The target is a DarT domain-containing protein from Gammaproteobacteria.

Target sequence: MRDALKKYNVGCLWHFTDKRNVESIKKHGLLSWRELQRIGLAPAVPGGNQWSHDADGLSGVDNYVHLSFNQDNPMLYVAKRDKRIVDHVWLQIDLSVIGAETRYTDNVANKADVQMLDNNSAVATIDFEALFKFLDFRVEGNQERKNAAAKSEILVPVMVGIDKIKGL

Starting nanobody, numbered sequentially along the chain: QVQLVESGGGLVRPGGSLRLSCAASGSNFRRTVFGWYRQAPGKQRELVARIYTEGNTLYADSVKGRFTISRDNAKNAVYLQMNSLKPEDTAVYYCNAEDVLEPEEEYWGQGTQVTVSS

Structure prediction before any mutation:
């Protein structure tokens, strides 16, 4: 995975959250929903990703911190439309969070029947061209391709340490 | 199956120190999150400390600065160094383990008694 991202000059991954969560993230790091429950932390929503919550419990994705390949993840618009996020921030996440246990999706993780991909499967499946290269929307189908790719997620199990979050 | 065996509990005076050990056996120690919990009589079990696969740690506010969790991947062991012990630290201490890829499988040790008394 890191080698694929390097070919596209990707310097970091992204996590969107509500600004109200920043203090908790500074104190505890970025925890999965399941980890917050295990340790009895009141969810000031430090994961910032409430929209995936219900589906996460069915597929085990609630044990993952959800990251985006870029800042074009359409779920931010959904979260703001639904008033779950009022004032957002994009956190920059170091590429060193990617390890053998990292999982991926080629669609929003809370979608029914979405499969979690390992590193090798994700390199073969994720549309990096649509994520990171210019697509001319005058070409038929390119906007749909770009929008579909923007739904791809990185799933980091359990937590992202504060040492992996730039500017915090 | 992961098996956890705690040791190092005992009776100590206030201000004293103890080191708890948790011997973990089974597969996947490297991808396992470990924790120490405690339960005093008539109280709910509470988190003391967590240690994650990358070595990041988290502490309950009541023990921060006094207790240190650590792990030794070569020995498949987790430790809790407890300094400046107080009577309020009196409890049964439990080792806990969770594989990051099998989050529905939670493992607990039998517990070790820590008693802080003058």
């Amino acid at each position: 995975m890191r080698d694929a991202l390097k070919k596209y000059n990707v310097g970091c991954l992204w996590h969107f959250t509500d600004k109200r969560n920043v203090e908790s993230i500074k104190k505890h790091g970025l925890l999965s929903w399941r980890e917050l429950q295990r340790i009895g932390l009141a969810p000031a929503v430090p994961g910032g990703n409430q929209w995936s919550h219900d589906a996460d419990g069915l597929s085990g994705v609630d044990n993952y911190v959800h990251l985006s390949f870029n800042q074009d993840n359409p779920m931010l618009y959904v979260a703001k439309r639904d008033k779950r996020i009022v004032d957002h921030v994009w956190l920059q996440i170091d590429l060193s969070v990617i390890g053998a246990e990292t999982r991926y999706t080629d669609n929003v993780a809370n979608k029914a029947d979405v499969q979690m991909l390992d590193n090798n499967s994700a390199v073969a499946t994720i549309d990096f061209e649509a994520l990171f290269k210019f697509l001319d929307f005058r070409v038929e189908g390119n906007q749909e391709r770009k929008n579909a790719a923007a739904k791809s997620e990185i799933l980091v199990p359990v937590m992202v340490g504060i040492d992996k979050i730039k500017g915090l | 199956q992961v098996q956890l065996v705690e040791s190092g509990g005992g009776l100590v005076r206030p201000g004293g120190s103890l080191r708890l050990s948790c011997a973990a056996s089974g597969s996947n120690f490297r991808r396992t999150v470990f924790g120490w919990y405690r339960q005093a009589p008539g109280k709910q079990r509470e988190l003391v400390a967590r240690i994650y696969t990358e070595g990041n740690t988290l502490y309950a506010d009541s023990v921060k600065g006094r207790f240190t969790i650590s792990r030794d991947n070569a020995k498949n062991a987790v430790y809790l160094q407890m300094n400046s012990l107080k009577p309020e630290d009196t409890a049964v201490y439990y080792c806990n383990a969770e594989d990051v890829l099998e989050p529905e499988e939670e493992y607990w040790g039998q517990g070790t008694q820590v008693t802080v008394s003058s």

All structures and binding outcomes here are computed predictions, not measurements.

## Round 1: positions 52 and 58

The binder receives Y52->H/L58->F in CDR2. Y52 hydrogen-bonds to target E35 and rests against E35, V158 and M159, while L58 touches target H28 and I39. The predicted outcome for binding is a steep decline.

No reliable pose emerges, and the starting design remains the parent. Histidine may be too short to do tyrosine's combined polar and hydrophobic job, though the two mutations cannot be separated.

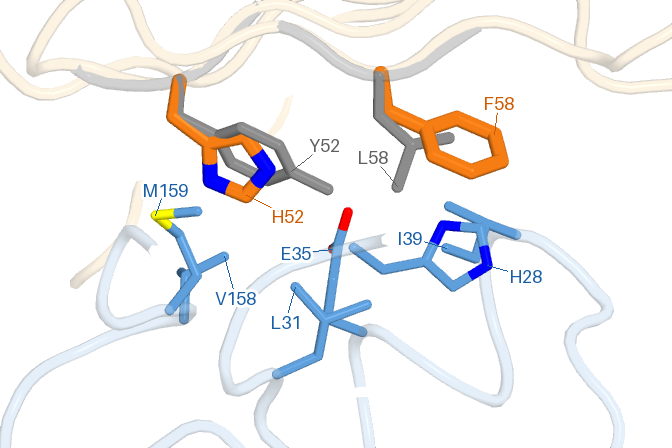
Y52->H/L58->F overlaid on the parent's pose near target H28, E35, I39, V158 and M159, with old side chains gray, new ones orange and target residues blue. Each close-up shows one of several predicted models, with close polar atoms joined by dashes; the text goes by what most predictions agree on, which may be fewer bonds.

## Round 2: position 100

V100->I alters a CDR3 residue that lies against target E101, P157 and V158 and hydrogen-bonds through its backbone to N63. The variant shows essentially unchanged predicted binding.

Isoleucine keeps the same contacts, so its extra carbon seems tolerated but unrewarded. The parent retains valine.

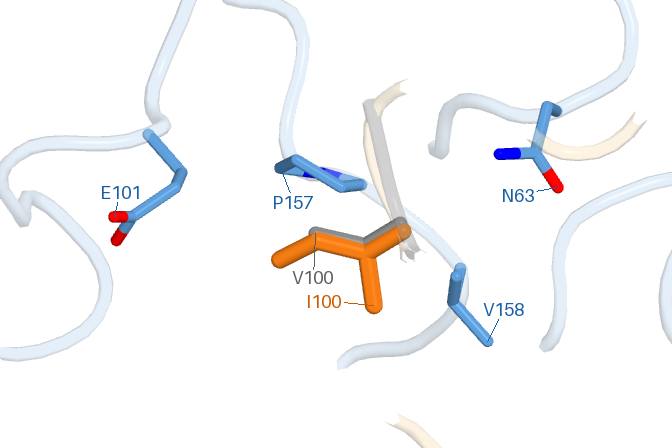
V100->I beside target N63, E101, P157 and V158.

## Round 3: positions 30 and 101

In R30->L/L101->F, binder R30 has no consistent partner, whereas binder L101 touches target E101 and R103. Our model suggests that the pair hinders recognition of the target.

L30 stays out of contact, and F101 meets the same residues as leucine did. The contacts do not explain the loss, and neither mutation is kept.

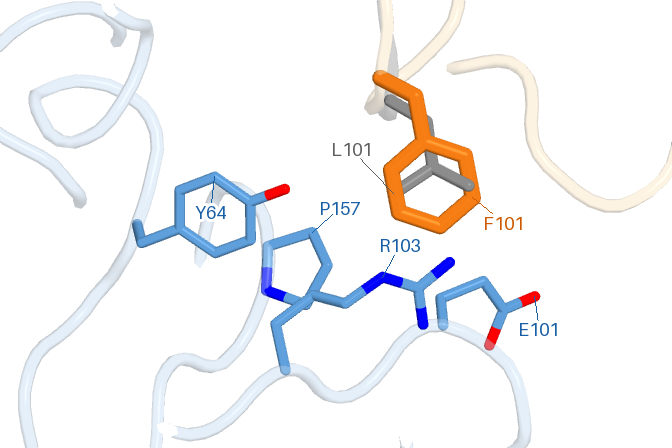
L101->F among target Y64, E101, R103 and P157.

## Round 4: position 98

E98->D shortens an acidic CDR3 side chain that forms a salt bridge with target R38 but also sits near the negatively charged target E35. The predicted verdict is a gain.

Aspartate preserves the bridge and is no longer close to E35. The shorter reach probably keeps the attraction while easing the repulsion. This variant becomes the parent.

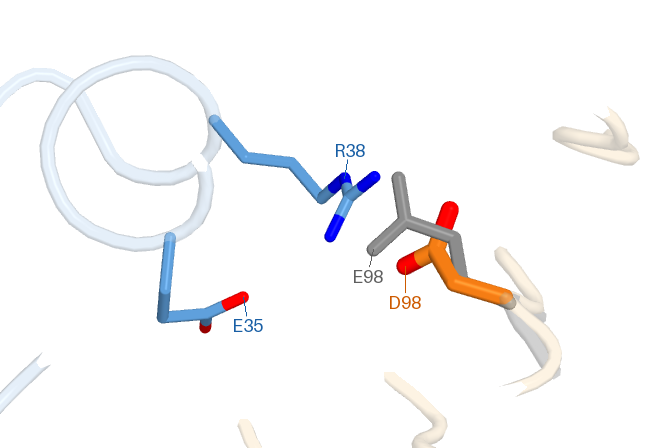
E98->D with target E35 and R38.

## Round 5: positions 54 and 98

The next mutations are E54->D/D98->E. Binder E54 has no stable target contact, and D98 pairs with target R38. The expected outcome is a decline in binding.

D54 only grazes target M159. E98 keeps the salt bridge and adds a hydrogen bond to target N63, but again approaches E35. This fits the repulsion inferred in round 4, although D54 may contribute. The parent stands.

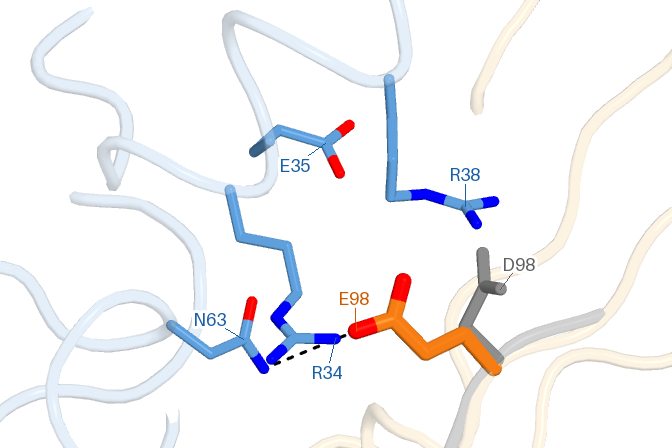
D98->E near target R34, E35, R38 and N63.

## Round 6: position 103

P103->M replaces a CDR3 proline that leans on target R34 and N63 and, in this parent, makes a backbone hydrogen bond to R38. The variant shows reduced binding in the prediction.

Methionine touches N63 and V158 but gives up R34 and the bond to R38. Proline's ring restricts the backbone and may hold the loop in a useful shape. It stays.

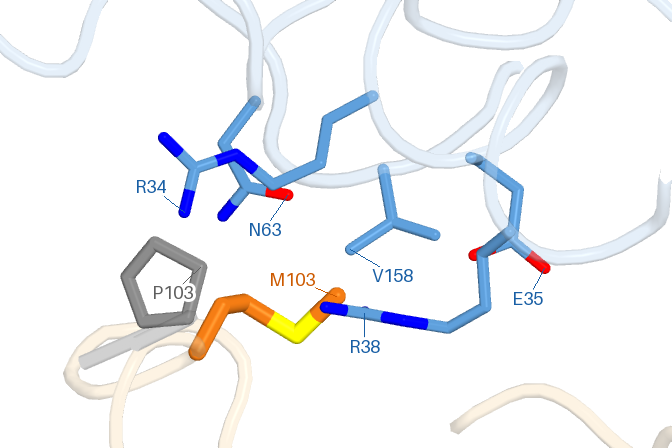
P103->M amid target R34, E35, R38, N63 and V158.

## Round 7: positions 52 and 58

Y52->L/L58->I changes the tyrosine spanning target E35, V158 and M159, and the leucine beside H28 and I39. Our model suggests that this severely hinders recognition.

The complex cannot be placed with confidence, and the pair is dropped. Leucine at 52 cannot hydrogen-bond to E35 through its side chain, a plausible cause, though I58 may also matter.

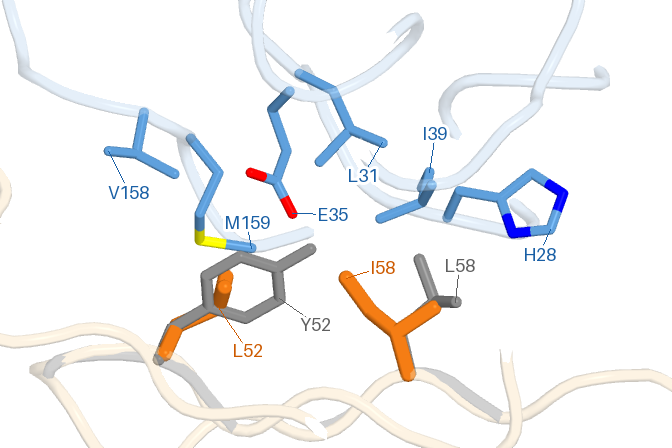
Y52->L/L58->I superimposed on the parent's pose, with target H28, E35, I39, V158 and M159.

## Round 8: positions 31 and 33

R31->K/V33->R falls in CDR1, where R31 touches target E101 and V33 touches target V158. The computed verdict is a large loss.

There is no dependable pose to inspect. A long, charged arginine may fit poorly where a small valine meets a hydrophobic neighbor, but lysine's share is unknown. The parent is unchanged.

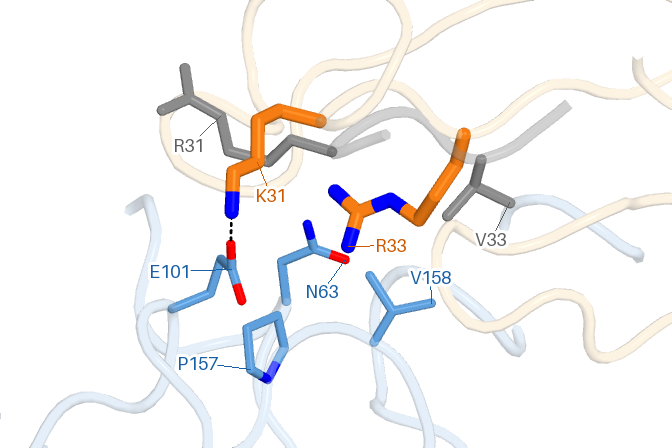
R31->K/V33->R near target N63, E101, P157 and V158.

## Round 9: positions 52 and 98

The binder takes Y52->I/D98->G, at the tyrosine bonded to target E35 and the aspartate paired with target R38. The predicted outcome is a sharp decline.

The pose is uncertain. Neither new side chain can make its predecessor's polar interaction, and either loss could be responsible. Both mutations are discarded.

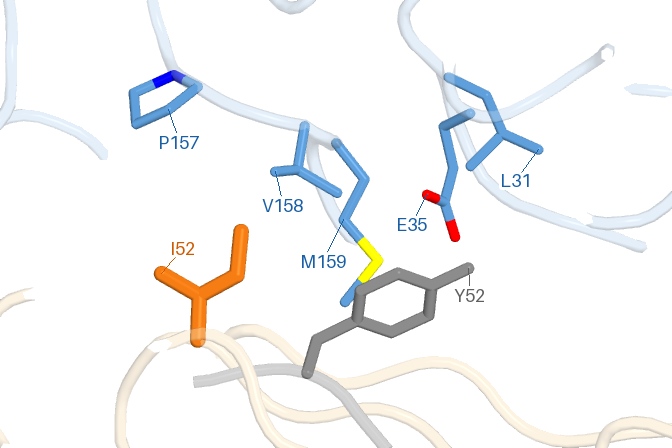
Y52->I beside target L31, E35, P157, V158 and M159.

## Round 10: positions 31 and 33

R31->K/V33->H again changes the binder residues touching target E101 and V158, respectively. The variant shows greatly reduced predicted binding.

K31 forms a salt bridge with E101, and H33 still meets V158. Elsewhere, binder Y37 loses its hydrogen bond to the backbone of target R38, binder R50 leaves target I39, and binder V100 loses its backbone bond to target N63. The bulkier residue at 33 may shift the whole interface, outweighing a local gain. The parent stays.

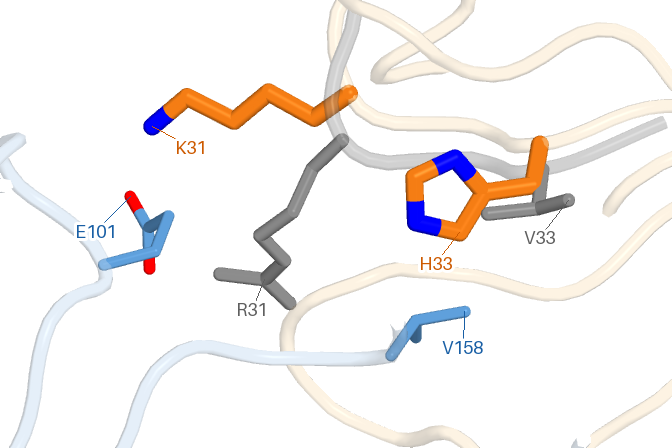
R31->K/V33->H facing target E101 and V158.

## Round 11: position 50

R50->S removes a CDR2 arginine that forms a salt bridge with target E35 and touches I39, while lying near the like-charged target R38. Our model suggests that this strongly hinders recognition.

Serine hardly reaches I39, and the bridge is gone. Binder N96 gains a hydrogen bond to R38, but binder P103 loses its own, and binder D98 now lies close to E35. Arginine's charge appears to be worth more than its repulsion from R38 costs, so it is retained.

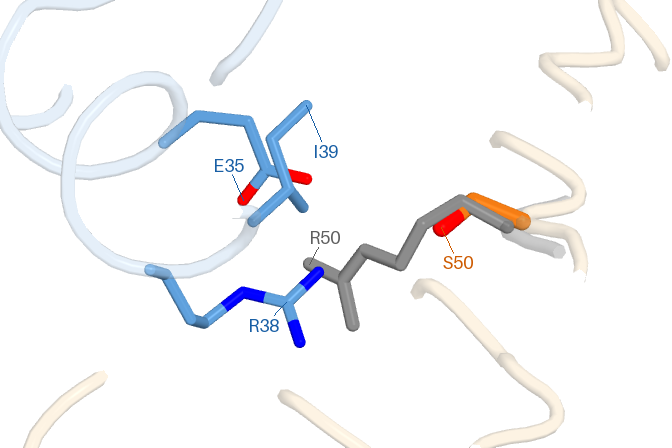
R50->S with target E35, R38 and I39.

## Round 12: positions 31 and 52

R31->K/Y52->S alters the arginine against target E101 and the tyrosine against E35, V158 and M159. The predicted verdict is a heavy loss.

No trustworthy pose results, and the parent holds. Serine offers a hydroxyl without tyrosine's reach or ring surface. However, K31 has appeared only in strongly disfavored pairs, so it too is suspect.

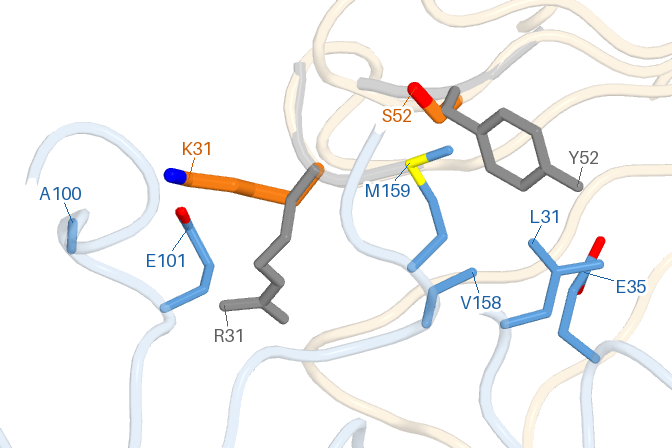
R31->K/Y52->S laid onto the parent's pose near target E35, E101, V158 and M159.

## Round 13: positions 58 and 101

L58->Y/L101->H replaces one leucine touching target H28 and I39 and another touching target E101 and R103. The expected outcome is an improvement in binding.

Y58 touches I39 but not H28. H101 nestles against target Y64, E101 and R103 and hydrogen-bonds to each, while binder R31 gains a salt bridge to E101, despite nearing R103. Binder R50 shifts its packing from I39 to target E35, and binder Y37 and N56 lose hydrogen bonds to target R38 and D163.

Histidine can both donate and accept hydrogen bonds, which likely suits this polar patch, though Y58 may share the credit. Both mutations enter the new parent.

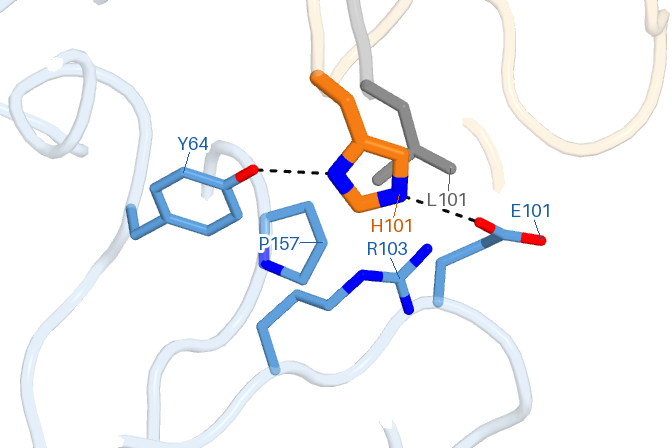
L101->H among target Y64, E101, R103 and P157.

## Round 14: positions 50 and 101

R50->V/H101->F changes the arginine paired with target E35 and the histidine bonded to target Y64, E101 and R103. The variant shows far weaker predicted binding.

Its placement is unreliable, and it is set aside. Nonpolar side chains can supply neither the salt bridge nor those hydrogen bonds, and round 11 suggests that losing R50 could be enough.

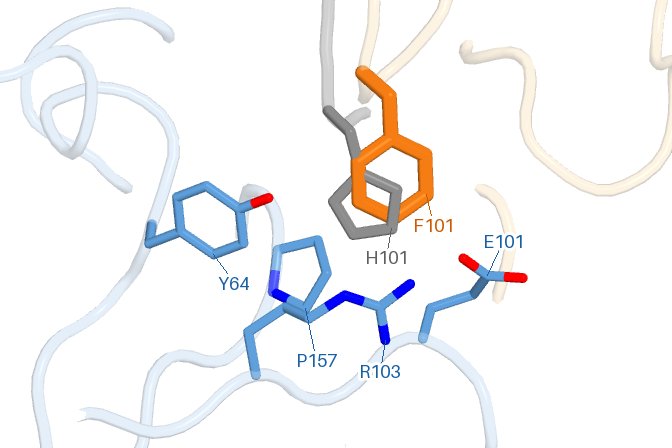
H101->F near target Y64, E101, R103 and P157.

## Round 15: positions 52 and 101

Y52->W/H101->Y enlarges the binder rings at target E35, V158 and M159 and at target Y64, E101 and R103. Our model suggests that this greatly impairs recognition.

No convincing pose is found. Both replacements can hydrogen-bond, so the difficulty may lie in size or geometry at either site. The parent continues.

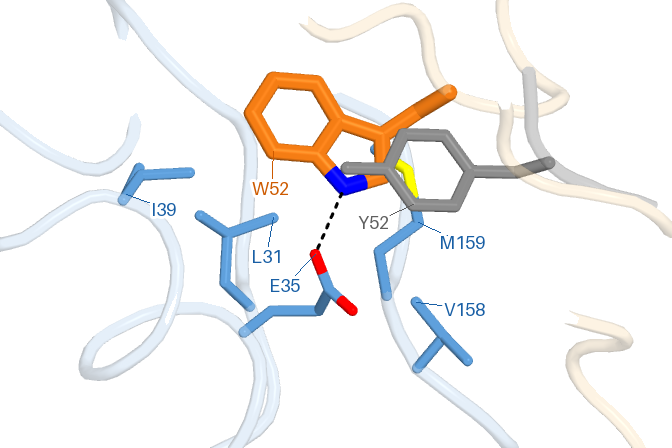
Y52->W beside target L31, E35, I39, V158 and M159.

## Round 16: positions 100 and 103

In V100->Q/P103->M, the valine rests on target P157 and V158 and bonds through its backbone to N63, while the proline touches R34 and N63. The computed verdict is a large loss.

The model cannot settle on a pose, and neither mutation is carried forward. M103 was already unfavorable alone, and polar glutamine may add a poor match to a hydrophobic spot.

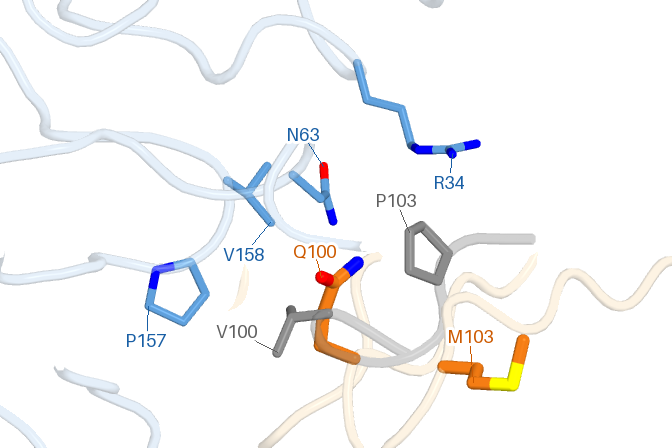
V100->Q/P103->M overlaid on the parent's pose, with target R34, N63, P157 and V158.

## Round 17: positions 54 and 58

The mutations are E54->N/Y58->W. Binder E54 lacks a persistent partner, and Y58 lies against target I39. The predicted outcome is an improvement.

N54 brushes target M159 and G161, and W58 stays on I39. Binder L47 now touches target R38, while binder R50 packs less against E35 but keeps the salt bridge. A broader ring may cover I39 better, or removing a charge at 54 may help; the contacts do not decide. This becomes the parent.

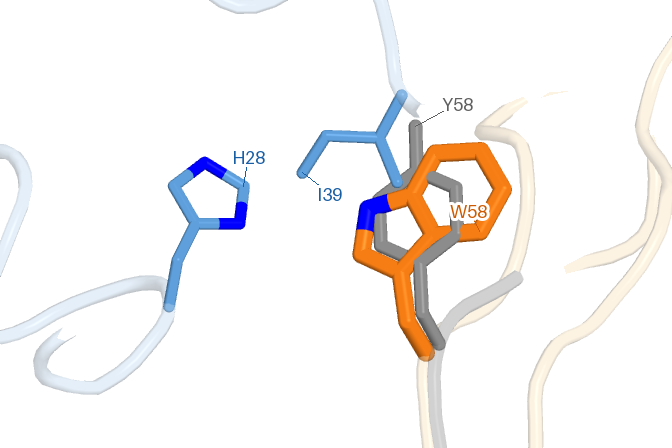
Y58->W near target H28 and I39.

## Round 18: positions 31 and 98

R31->H/D98->L replaces the binder's salt-bridge partners for target E101 and R38. The variant shows much poorer predicted binding.

H31 has no lasting contact, and L98 only skims target E35, R38, N63 and V158. Binder V100 and P103 pick up contacts, but V100 loses its backbone bond to target N63, binder H101 its bond to target Y64, and binder L47 its contact with target I39. Losing the charge pairs probably outweighs the gains, and the parent is kept.

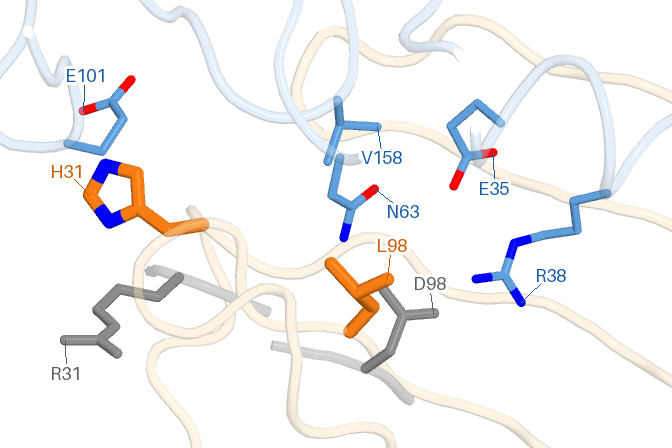
R31->H/D98->L with target E35, R38, N63, E101 and V158.

## The resulting design

The best design comes from round 17 and carries E54->N/L58->W/E98->D/L101->H relative to the start. Its modelled interface is confident, and it is predicted to bind far better than the starting nanobody.

Final sequence: QVQLVESGGGLVRPGGSLRLSCAASGSNFRRTVFGWYRQAPGKQRELVARIYTNGNTWYADSVKGRFTISRDNAKNAVYLQMNSLKPEDTAVYYCNADDVHEPEEEYWGQGTQVTVSS

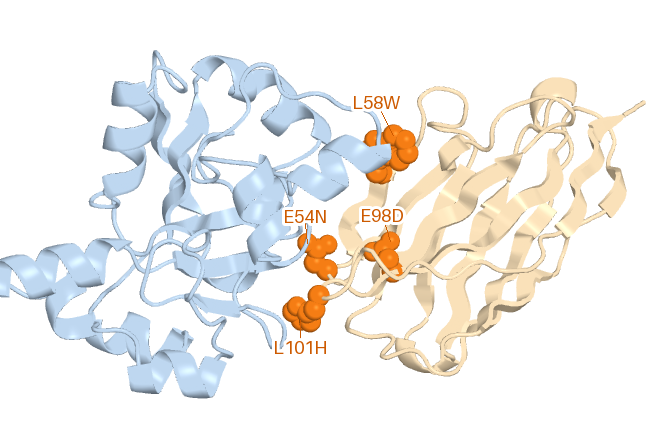
The final complex, with the target pale blue, the binder pale orange and side chains that differ from the start shown as orange spheres.

## What this target wants

The predictions favor complementary charges at target E35 and R38. Binder R50 pairs with E35, and D98 with R38, which binder E106 also bridges in the final design. At 98, the shorter aspartate is preferred to glutamate, apparently because it keeps clear of E35.

Around target V158, they favor tyrosine at binder position 52, which also bonds to E35, and compact hydrophobic residues at 33 and 100. Every replacement of Y52 fares badly, although each comes with another mutation. Proline is preferred to methionine at binder position 103, beside target R34 and N63.

The polar patch of target Y64, E101 and R103 appears to suit histidine at binder position 101, supported by arginine at 31. Target I39 accommodates a large aromatic residue at binder position 58, with neutral asparagine at 54 in the best design. These preferences also rest on paired mutations.

The predictions argue against removing the salt bridges, placing bulky polar residues at 33, or trading the side chains at 52 and 101 for ones that cannot reproduce their hydrogen bonds.